The target was the DNA/RNA-binding protein KIN17.

Target sequence: MKEEEAKKAKKETLRKENWLMKGIVVKVVHKRLGEKYHKKKAVVKEVKELFTGIVKMVNGGDVLKIDQTHLETVIPAIGRLVLIVNGRYRGQKGTLIALDEKTFSTSVEIKEGEHRGRIVDKLPYEDISKLDT

Starting binder sequence: QENFDAEEEALYQKLKSLFLENREEIKGLSYEQARRIIREKLTPEDYFFFRENGDVFREVYELFQ

Predicted starting complex, target first:
Amino acid sequence: MKEEEAKKAKKETLRKENWLMKGIVVKVVHKRLGEKYHKKKAVVKEVKELFTGIVKMVNGGDVLKIDQTHLETVIPAIGRLVLIVNGRYRGQKGTLIALDEKTFSTSVEIKEGEHRGRIVDKLPYEDISKLDT
Amino acid sequence: QENFDAEEEALYQKLKSLFLENREEIKGLSYEQARRIIREKLTPEDYFFFRENGDVFREVYELFQ
Repeated sequence: MKEEEAKKAKKETLRKENWLMKGIVVKVVHKRLGEKYHKKKAVVKEVKELFTGIVKMVNGGDVLKIDQTHLETVIPAIGRLVLIVNGRYRGQKGTLIALDEKTFSTSVEIKEGEHRGRIVDKLPYEDISKLDT
Repeated sequence: QENFDAEEEALYQKLKSLFLENREEIKGLSYEQARRIIREKLTPEDYFFFRENGDVFREVYELFQ
């Protein structure tokens, strides 16, 4: 098998439409749900059918079943744990080490596994989220 | 009935224009693919408002389906 064909196959699997993952903190963006939930943080407890989150609100503890399109990632303070939710390093835990607020991108140091110690730069805000720990 | 405020309406009109300008690139794309293309064409000044008002983008995306 040619190495070029393997690289193309890997590139085709690197981006996912479904980015929602158990254990991340997200922001609910759903104006019709009202101020109780809109722009408030929640923790993803389960993911159903790839795109539906079962989320528990940080304040109040209400549990919502909500589509991924009504959720946004949360960028924590530098030094906090994040999960990479899309791209080559999807599923990897890391430490947020830098932000670029002009390009809305991040640098993450991988904490565990095969890529431990690797610094991944230029991760869009959409591709990482705060871990609930 | 739910309505957009002035800032949301301004974003809505900007997103419609971007969809029209880029309709060939966006045609047939999923919600997440279209959102990524549009996000890349926004100015930094629009980014945070866009990100926190996904309902506005959703309305535009559905309009072009």

All structures and binding outcomes here were predicted by computer, and none was measured.

The first mutant changed the binder from P to D at position 44, R to L at 58 and E to D at 59, and it came out far behind the starting design in the prediction. Originally, P44 in helix 3 rested against target F104, while in helix 4 R58 engaged target T69 and H70 and E59 formed a salt bridge with target R32. The mutant could not be placed reliably. A charge beside an aromatic ring, a lost hydrogen-bond donor and a shortened acid were all plausible costs. The starting design remained the baseline.

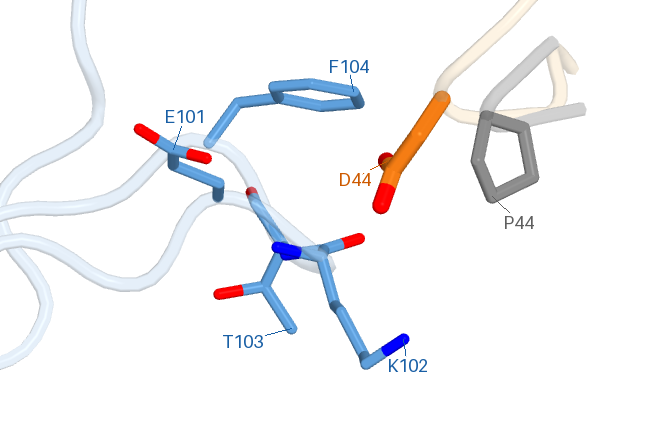
P to D at position 44 near target K102, T103 and F104, with the mutant laid onto the earlier pose and the old side chain gray, the new one orange and target residues blue. These views use one predicted model apiece and draw its polar contacts as dashes; the discussion ignores those that don't recur across predictions.

Replacing Y with L at position 31, E with R at 32 and E with P at 52 was strongly disfavored by the calculation. In the baseline, helix 2 touched target T69 through Y31 and hydrogen-bonded to target Q68 through E32, and E52 paired with target K27. No dependable complex emerged. Besides removing that charge pair, proline may have distorted helix 3, since it lacks a backbone NH.

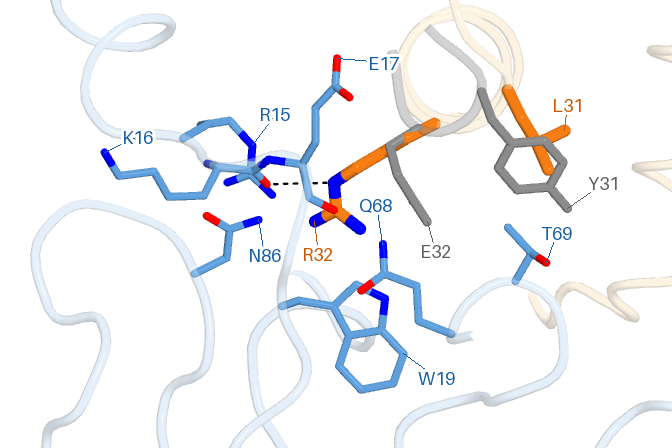
Y to L at position 31 and E to R at 32, with target E17, W19, Q68 and T69.

Predicted affinity fell with N to H at position 3, R to H at 35 and F to M at 48. Binder H3 gained a backbone hydrogen bond to target K31, and M48 reached target F104. However, the shorter, mostly neutral H35 lost arginine's salt bridge to target E72, and binder E2 and E59 both parted from target R32. The lost charge pairs may have outweighed the gains.

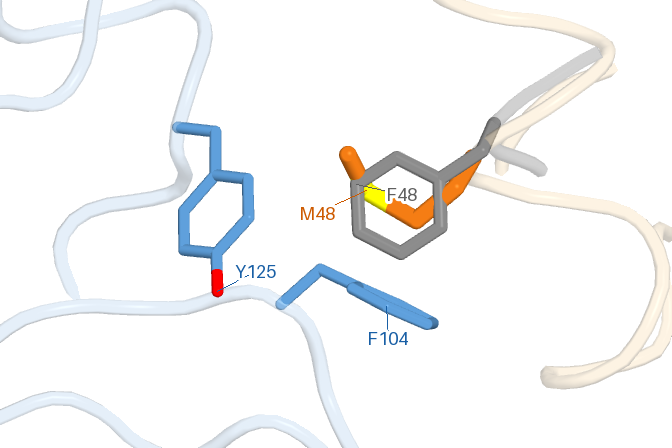
F to M at position 48, with target F104 and Y125.

A mutant with E to I at position 2, K to E at 16 and N to H at 53 was predicted to bind more tightly. In the N-terminal loop, I2 traded a salt bridge with target R32 for packing against target K31 and R32, whose long carbon stems can accommodate a nonpolar neighbor. Loop residue H53 hydrogen-bonded to target K39, which asparagine had only brushed. Position 16 in helix 1 made no lasting contact either way, and binder E59 lost its bridge to target R32. The credit could not be divided, and all three replacements entered the baseline.

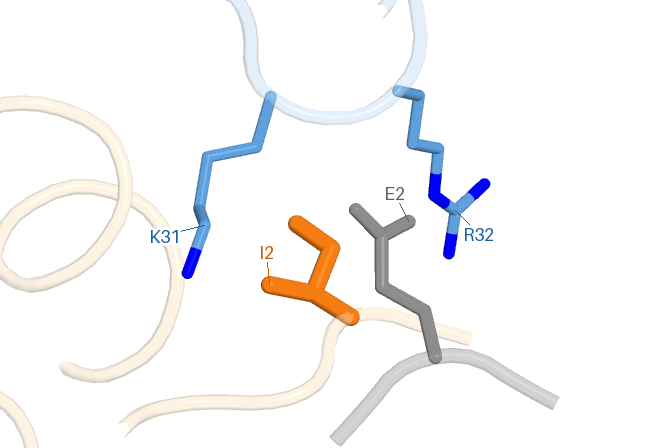
E to I at position 2, with target K31 and R32.

On its own, F to L at position 48 was favored by the calculation. In the current baseline F48 lay against target F104, and leucine did the same, so the contacts did not explain the gain. The smaller hydrophobic side chain may simply have fitted better between helix 3 and the ring. L48 was carried forward.

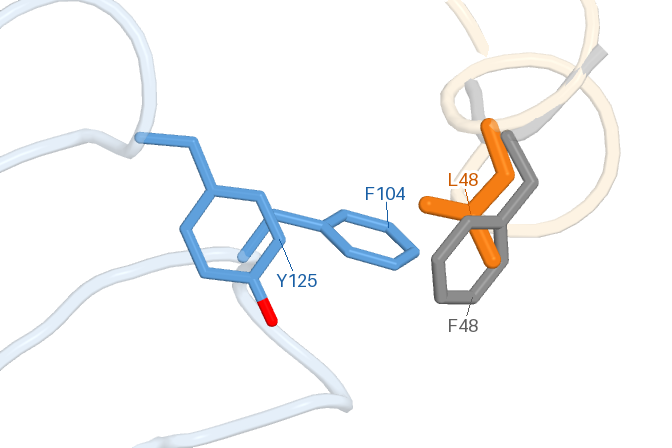
F to L at position 48, with target F104 and Y125.

Together, R to F at position 39 and R to W at 51 were predicted to destabilize the complex severely. Binder R39 in helix 2 had formed a salt bridge with target E126. Binder R51 in helix 3 had paired with target E72, hydrogen-bonded to the side chain and backbone of target T73, and leaned on target Y125. The mutant's position was left uncertain, perhaps because neutral rings could not complement this acidic surface.

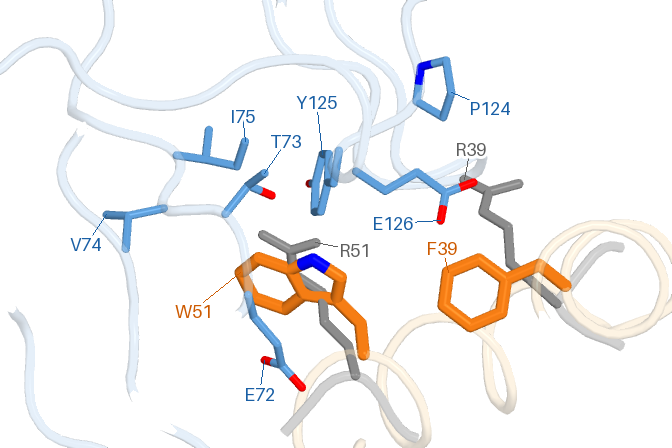
R to F at position 39 and R to W at 51, with target E72, T73, Y125 and E126.

The next mutant carried I to A at position 2, E to Q at 8 and R to H at 51, and its predicted affinity fell sharply. With no trustworthy arrangement to inspect, only the old contacts offered clues. Alanine had less surface to offer target K31 and R32, glutamine lacked the charge with which helix 1 had paired with target K31, and histidine was probably too short to span target E72, T73 and Y125.

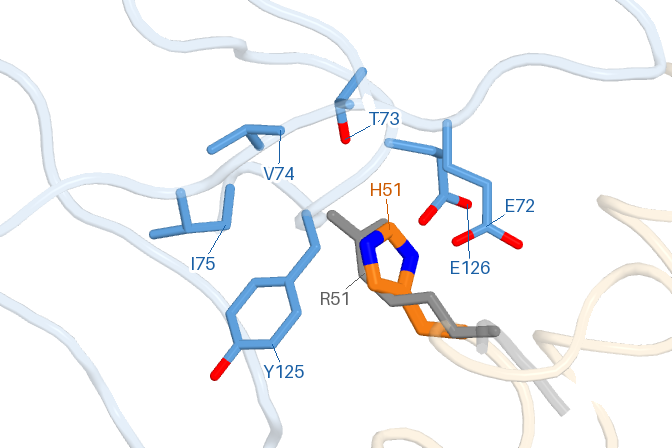
R to H at position 51, with target E72, T73 and Y125.

The single replacement E to Y at position 32 came out behind in the prediction. Binder E32 had touched target E17 and hydrogen-bonded to target Q68. Tyrosine lay against target E17, F51 and T69 but made no hydrogen bond. In this setting, broader packing apparently did not repay the lost polar contact, and the baseline kept E32.

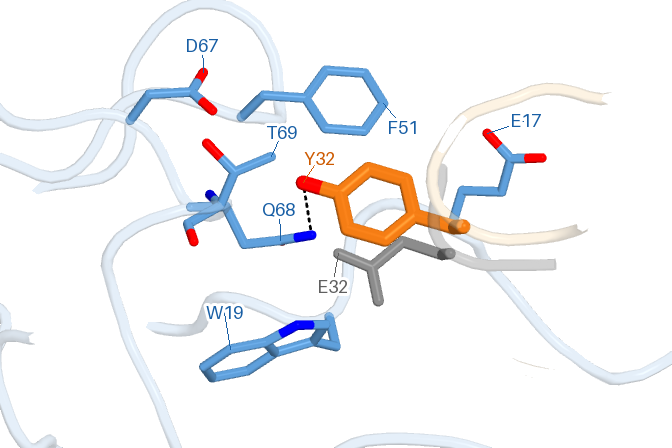
E to Y at position 32, with target E17, F51, Q68 and T69.

With D to E at position 5 and Y to W at 47, the binder was predicted to bind much more weakly. Loop position 5 only grazed target K31 in either form. In helix 3, W47 still met target F104 but lost tyrosine's hydrogen bond to target E126. That made position 47 the likelier cause, through the missing hydroxyl or the bulkier ring, although it was not changed alone.

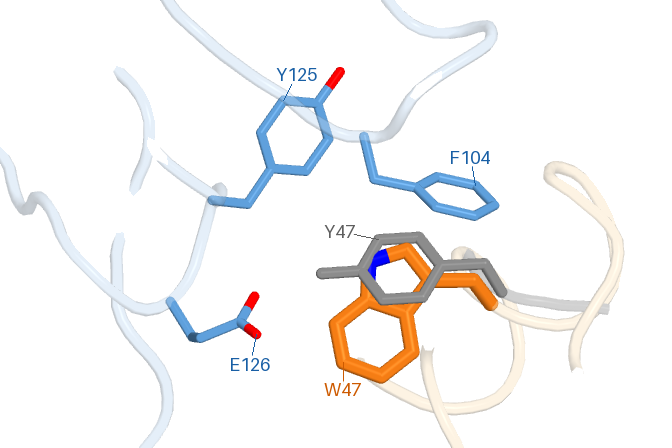
Y to W at position 47, with target F104, Y125 and E126.

The calculation strongly disfavored L to Y at position 48 combined with R to N at 51. Binder Y48 left target F104 and only skimmed target E101 and Y125. The short, neutral N51 kept none of arginine's bonds to target E72 and T73. Binder E32 and Q33 also came away from target E17, suggesting that changes in helix 3 had loosened helix 2 as well.

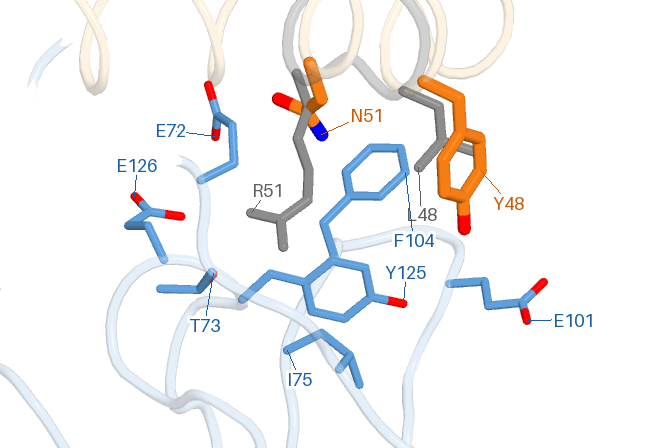
L to Y at position 48 and R to N at 51, with target E72, T73, F104 and Y125.

Predicted affinity dropped steeply for E to R at position 32 alone. The new arginine formed a salt bridge with target D67 and lay along target E17, F51 and T69. The hydrogen bond to target Q68 disappeared, however, as did the packing of binder R36 against target R15. Extra positive charge near that pair of arginines may have been unwelcome, though the contacts did not fully explain so large a loss.

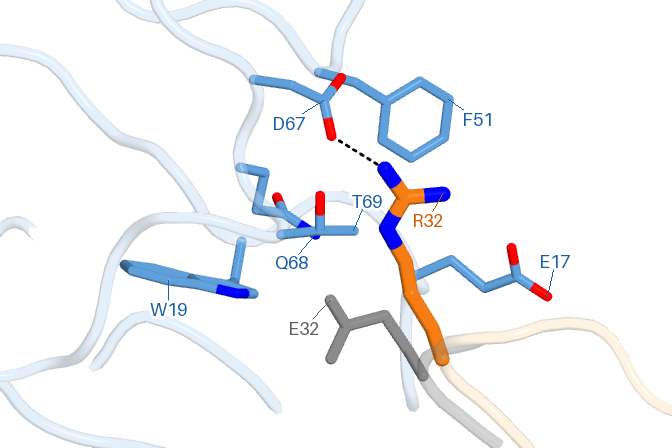
E to R at position 32, with target E17, F51, D67, Q68 and T69.

A mutant combining E to Y at position 32, R to Y at 51 and H to N at 53 was predicted to bind more weakly. Here binder Y32 hydrogen-bonded to target W19, Q68 and T69, and N53 preserved the bond to target K39. Binder Y51 retained the contacts with target T73 and Y125 but could not form a salt bridge with target E72. Binder Q33 also lost target E17, and binder E52 lost target K27. The new hydrogen bonds seemed insufficient to offset these losses.

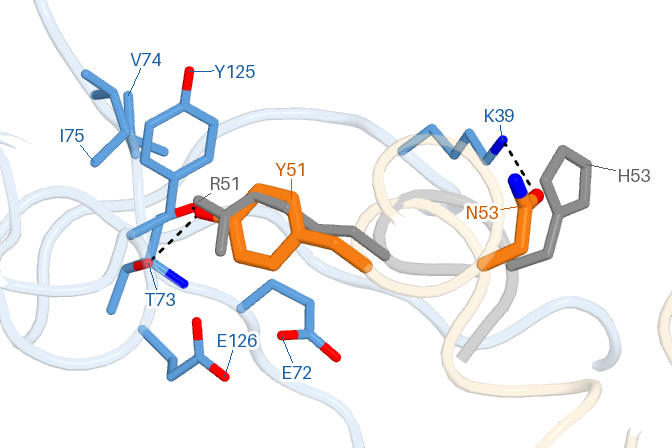
R to Y at position 51 and H to N at 53, with target K39, E72, T73 and Y125.

Changing only Y to R at position 31 put the binder far behind in the prediction. Tyrosine in helix 2 had rested on target T69, and with arginine the model found no convincing placement. A flexible, charged chain was presumably a poor substitute for the broad ring, whether against the target or in supporting the binder's own fold.

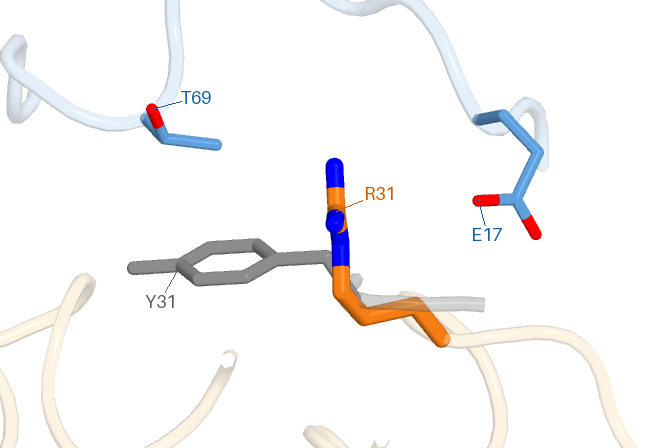
Y to R at position 31, with target E17 and T69.

The pair E to Y at position 32 and R to Y at 51, with H53 left in place, was predicted to destabilize the complex greatly. Binder Y32 again bonded to target W19 and Q68, and Y51 again held target T73 without bridging to E72. Contacts from binder Q33 to target E17, E52 to target K27 and D55 to target H30 were lost. Since Y32 alone had cost less, the comparison pointed to the value of R51. Why the version with N53 suffered less was unclear from the contacts.

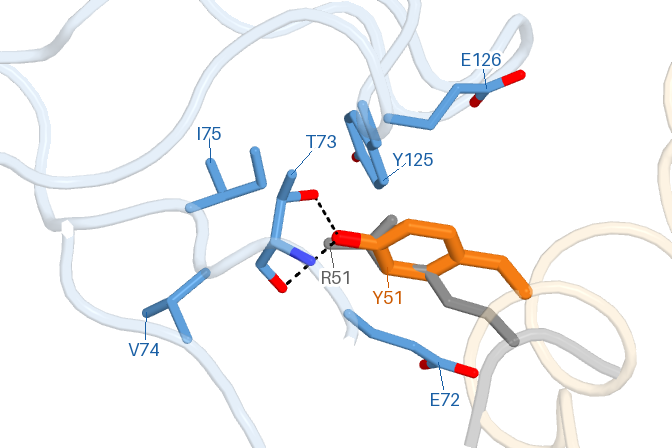
R to Y at position 51, with target E72, T73, Y125 and E126.

Predicted affinity fell a long way with Q to N at position 33, D to L at 55 and R to K at 58. Binder N33 no longer reached target E17. In helix 4, D55 had nestled against target V29, H30 and K31 and hydrogen-bonded to the K31 backbone, whereas leucine made no stable contact. Binder K58 only grazed target T69, losing arginine's hold on T69 and H70. The binder appeared to shift, gaining salt bridges from D5 to target K31 and R36 to target D127, but these evidently did not compensate.

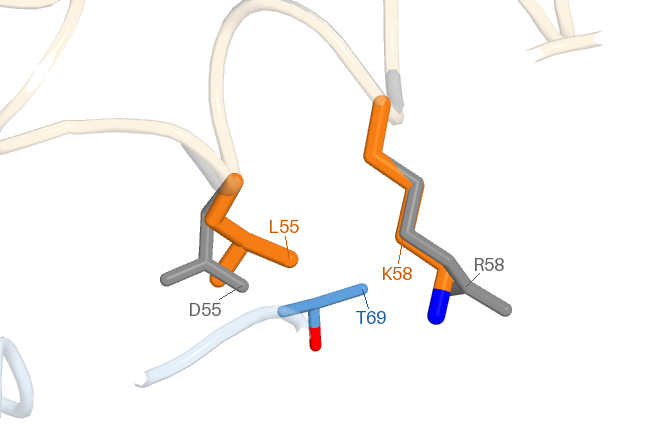
D to L at position 55 and R to K at 58, with target T69 and the old binder laid onto the new pose.

E to D at position 32 with Y to K at 47 was heavily disfavored by the calculation, and no reliable binding mode was found. Aspartate kept the charge but may have fallen short of target Q68. Lysine could in principle pair with target E126, yet it lacked the ring that Y47 had set against target F104. Either replacement could have been responsible.

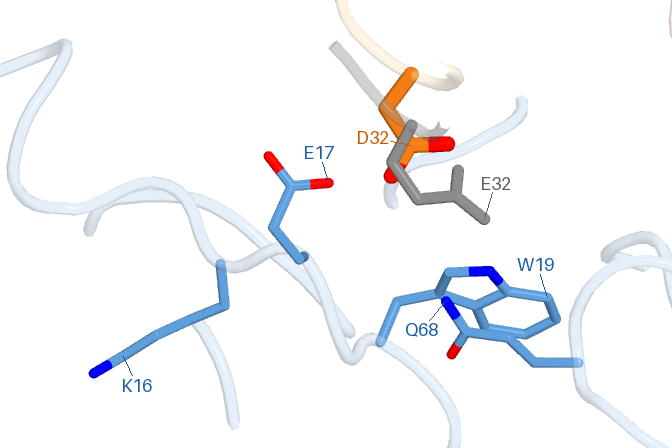
E to D at position 32, with target E17, W19 and Q68.

E to Y at position 32 together with Q to F at 33 came out ahead in the prediction. Binder Y32 gave up the bond to target Q68, hydrogen-bonded instead to target R15 and N86, and lay against target E17 and W19. Binder F33 extended glutamine's contact with target E17 to target R15, whose flat guanidinium group and carbon stem suit an aromatic partner. Because Y32 alone had been disfavored, F33 made the difference in this background, perhaps partly by steering its neighbor into a better site. Both joined the baseline.

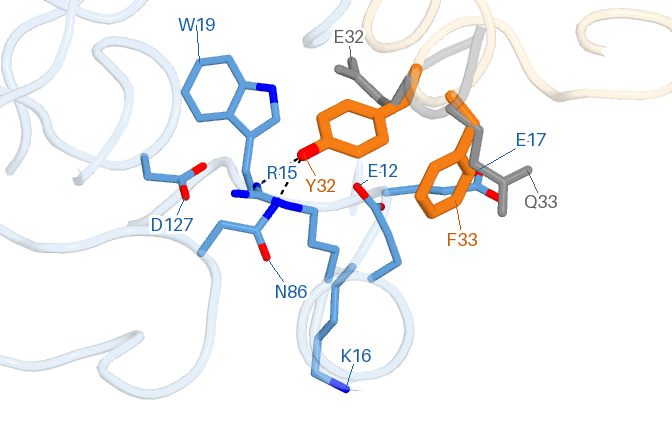
E to Y at position 32 and Q to F at 33, with target R15, E17, W19 and N86.

A mutant with F to I at position 4 and Y to F at 47 was predicted to bind more weakly. Loop position 4 remained at the fringe of target K31. Binder F47 kept its ring against target F104 and Y125 but lost both packing and hydrogen bonding with target E126. As with tryptophan, the result suggested that the tyrosine hydroxyl mattered, though a second replacement again prevented a firm assignment.

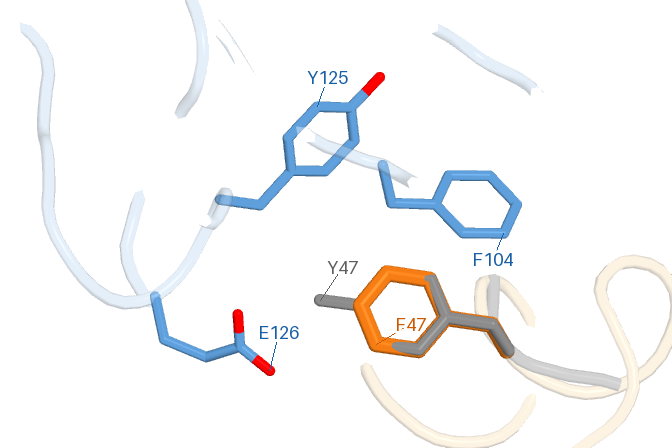
Y to F at position 47, with target F104, Y125 and E126.

Replacing F with E at position 4, S with H at 30 and R with N at 39 lowered predicted affinity sharply. Binder F4 had made little target contact, but loop residue S30 had hydrogen-bonded to target E17, and R39 had paired with target E126. The mutant could not be positioned with confidence. Histidine may have crowded the site of the small serine, and asparagine had neither the reach nor the charge of arginine. The baseline was unchanged.

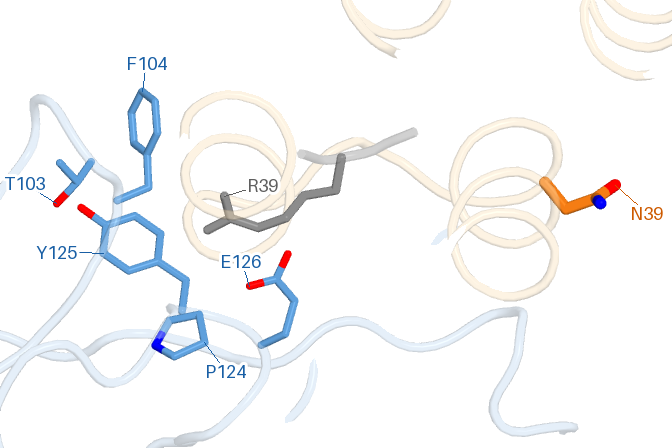
R to N at position 39 near target F104, Y125 and E126, with the mutant laid onto the earlier pose.

The best design overall carried I2, E16, Y32, F33, L48 and H53. It came out far ahead of the starting binder in the prediction, with a confidently modelled interface.

Final binder sequence: QINFDAEEEALYQKLESLFLENREEIKGLSYYFARRIIREKLTPEDYLFFREHGDVFREVYELFQ

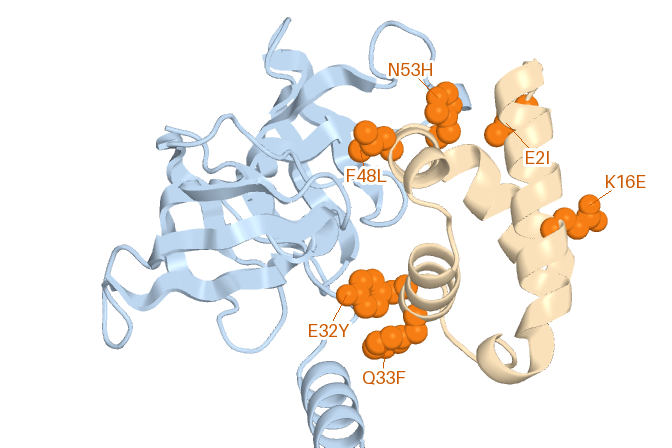
The whole final complex, with the target pale blue, the binder pale orange and side chains that differ from the start as orange spheres.

Overall, the predictions favored arginines facing the target's acidic patch: binder R35 and R51 toward target E72, and R39 toward target E126. Every mutant that replaced one of them fell behind, though always with other changes present. Near target F104, the calculation preferred leucine to phenylalanine at binder position 48, alongside P44 and a tyrosine at 47 whose hydroxyl reached target E126. In helix 2 it favored an aromatic run, with Y31 on target T69 and the Y32 and F33 pair across target R15, E17 and W19.

The favored design also kept polar partners around this core: binder S30 for target E17, E8 and D55 for target K31, E52 for target K27, H53 for target K39, and R58 for target T69 and H70. A nonpolar I2 lay against target R32. The clearest things to avoid, according to the predictions, were arginine at binder position 31 or 32, tyrosine at 32 without F33 beside it, and giving up the charge and reach of R51.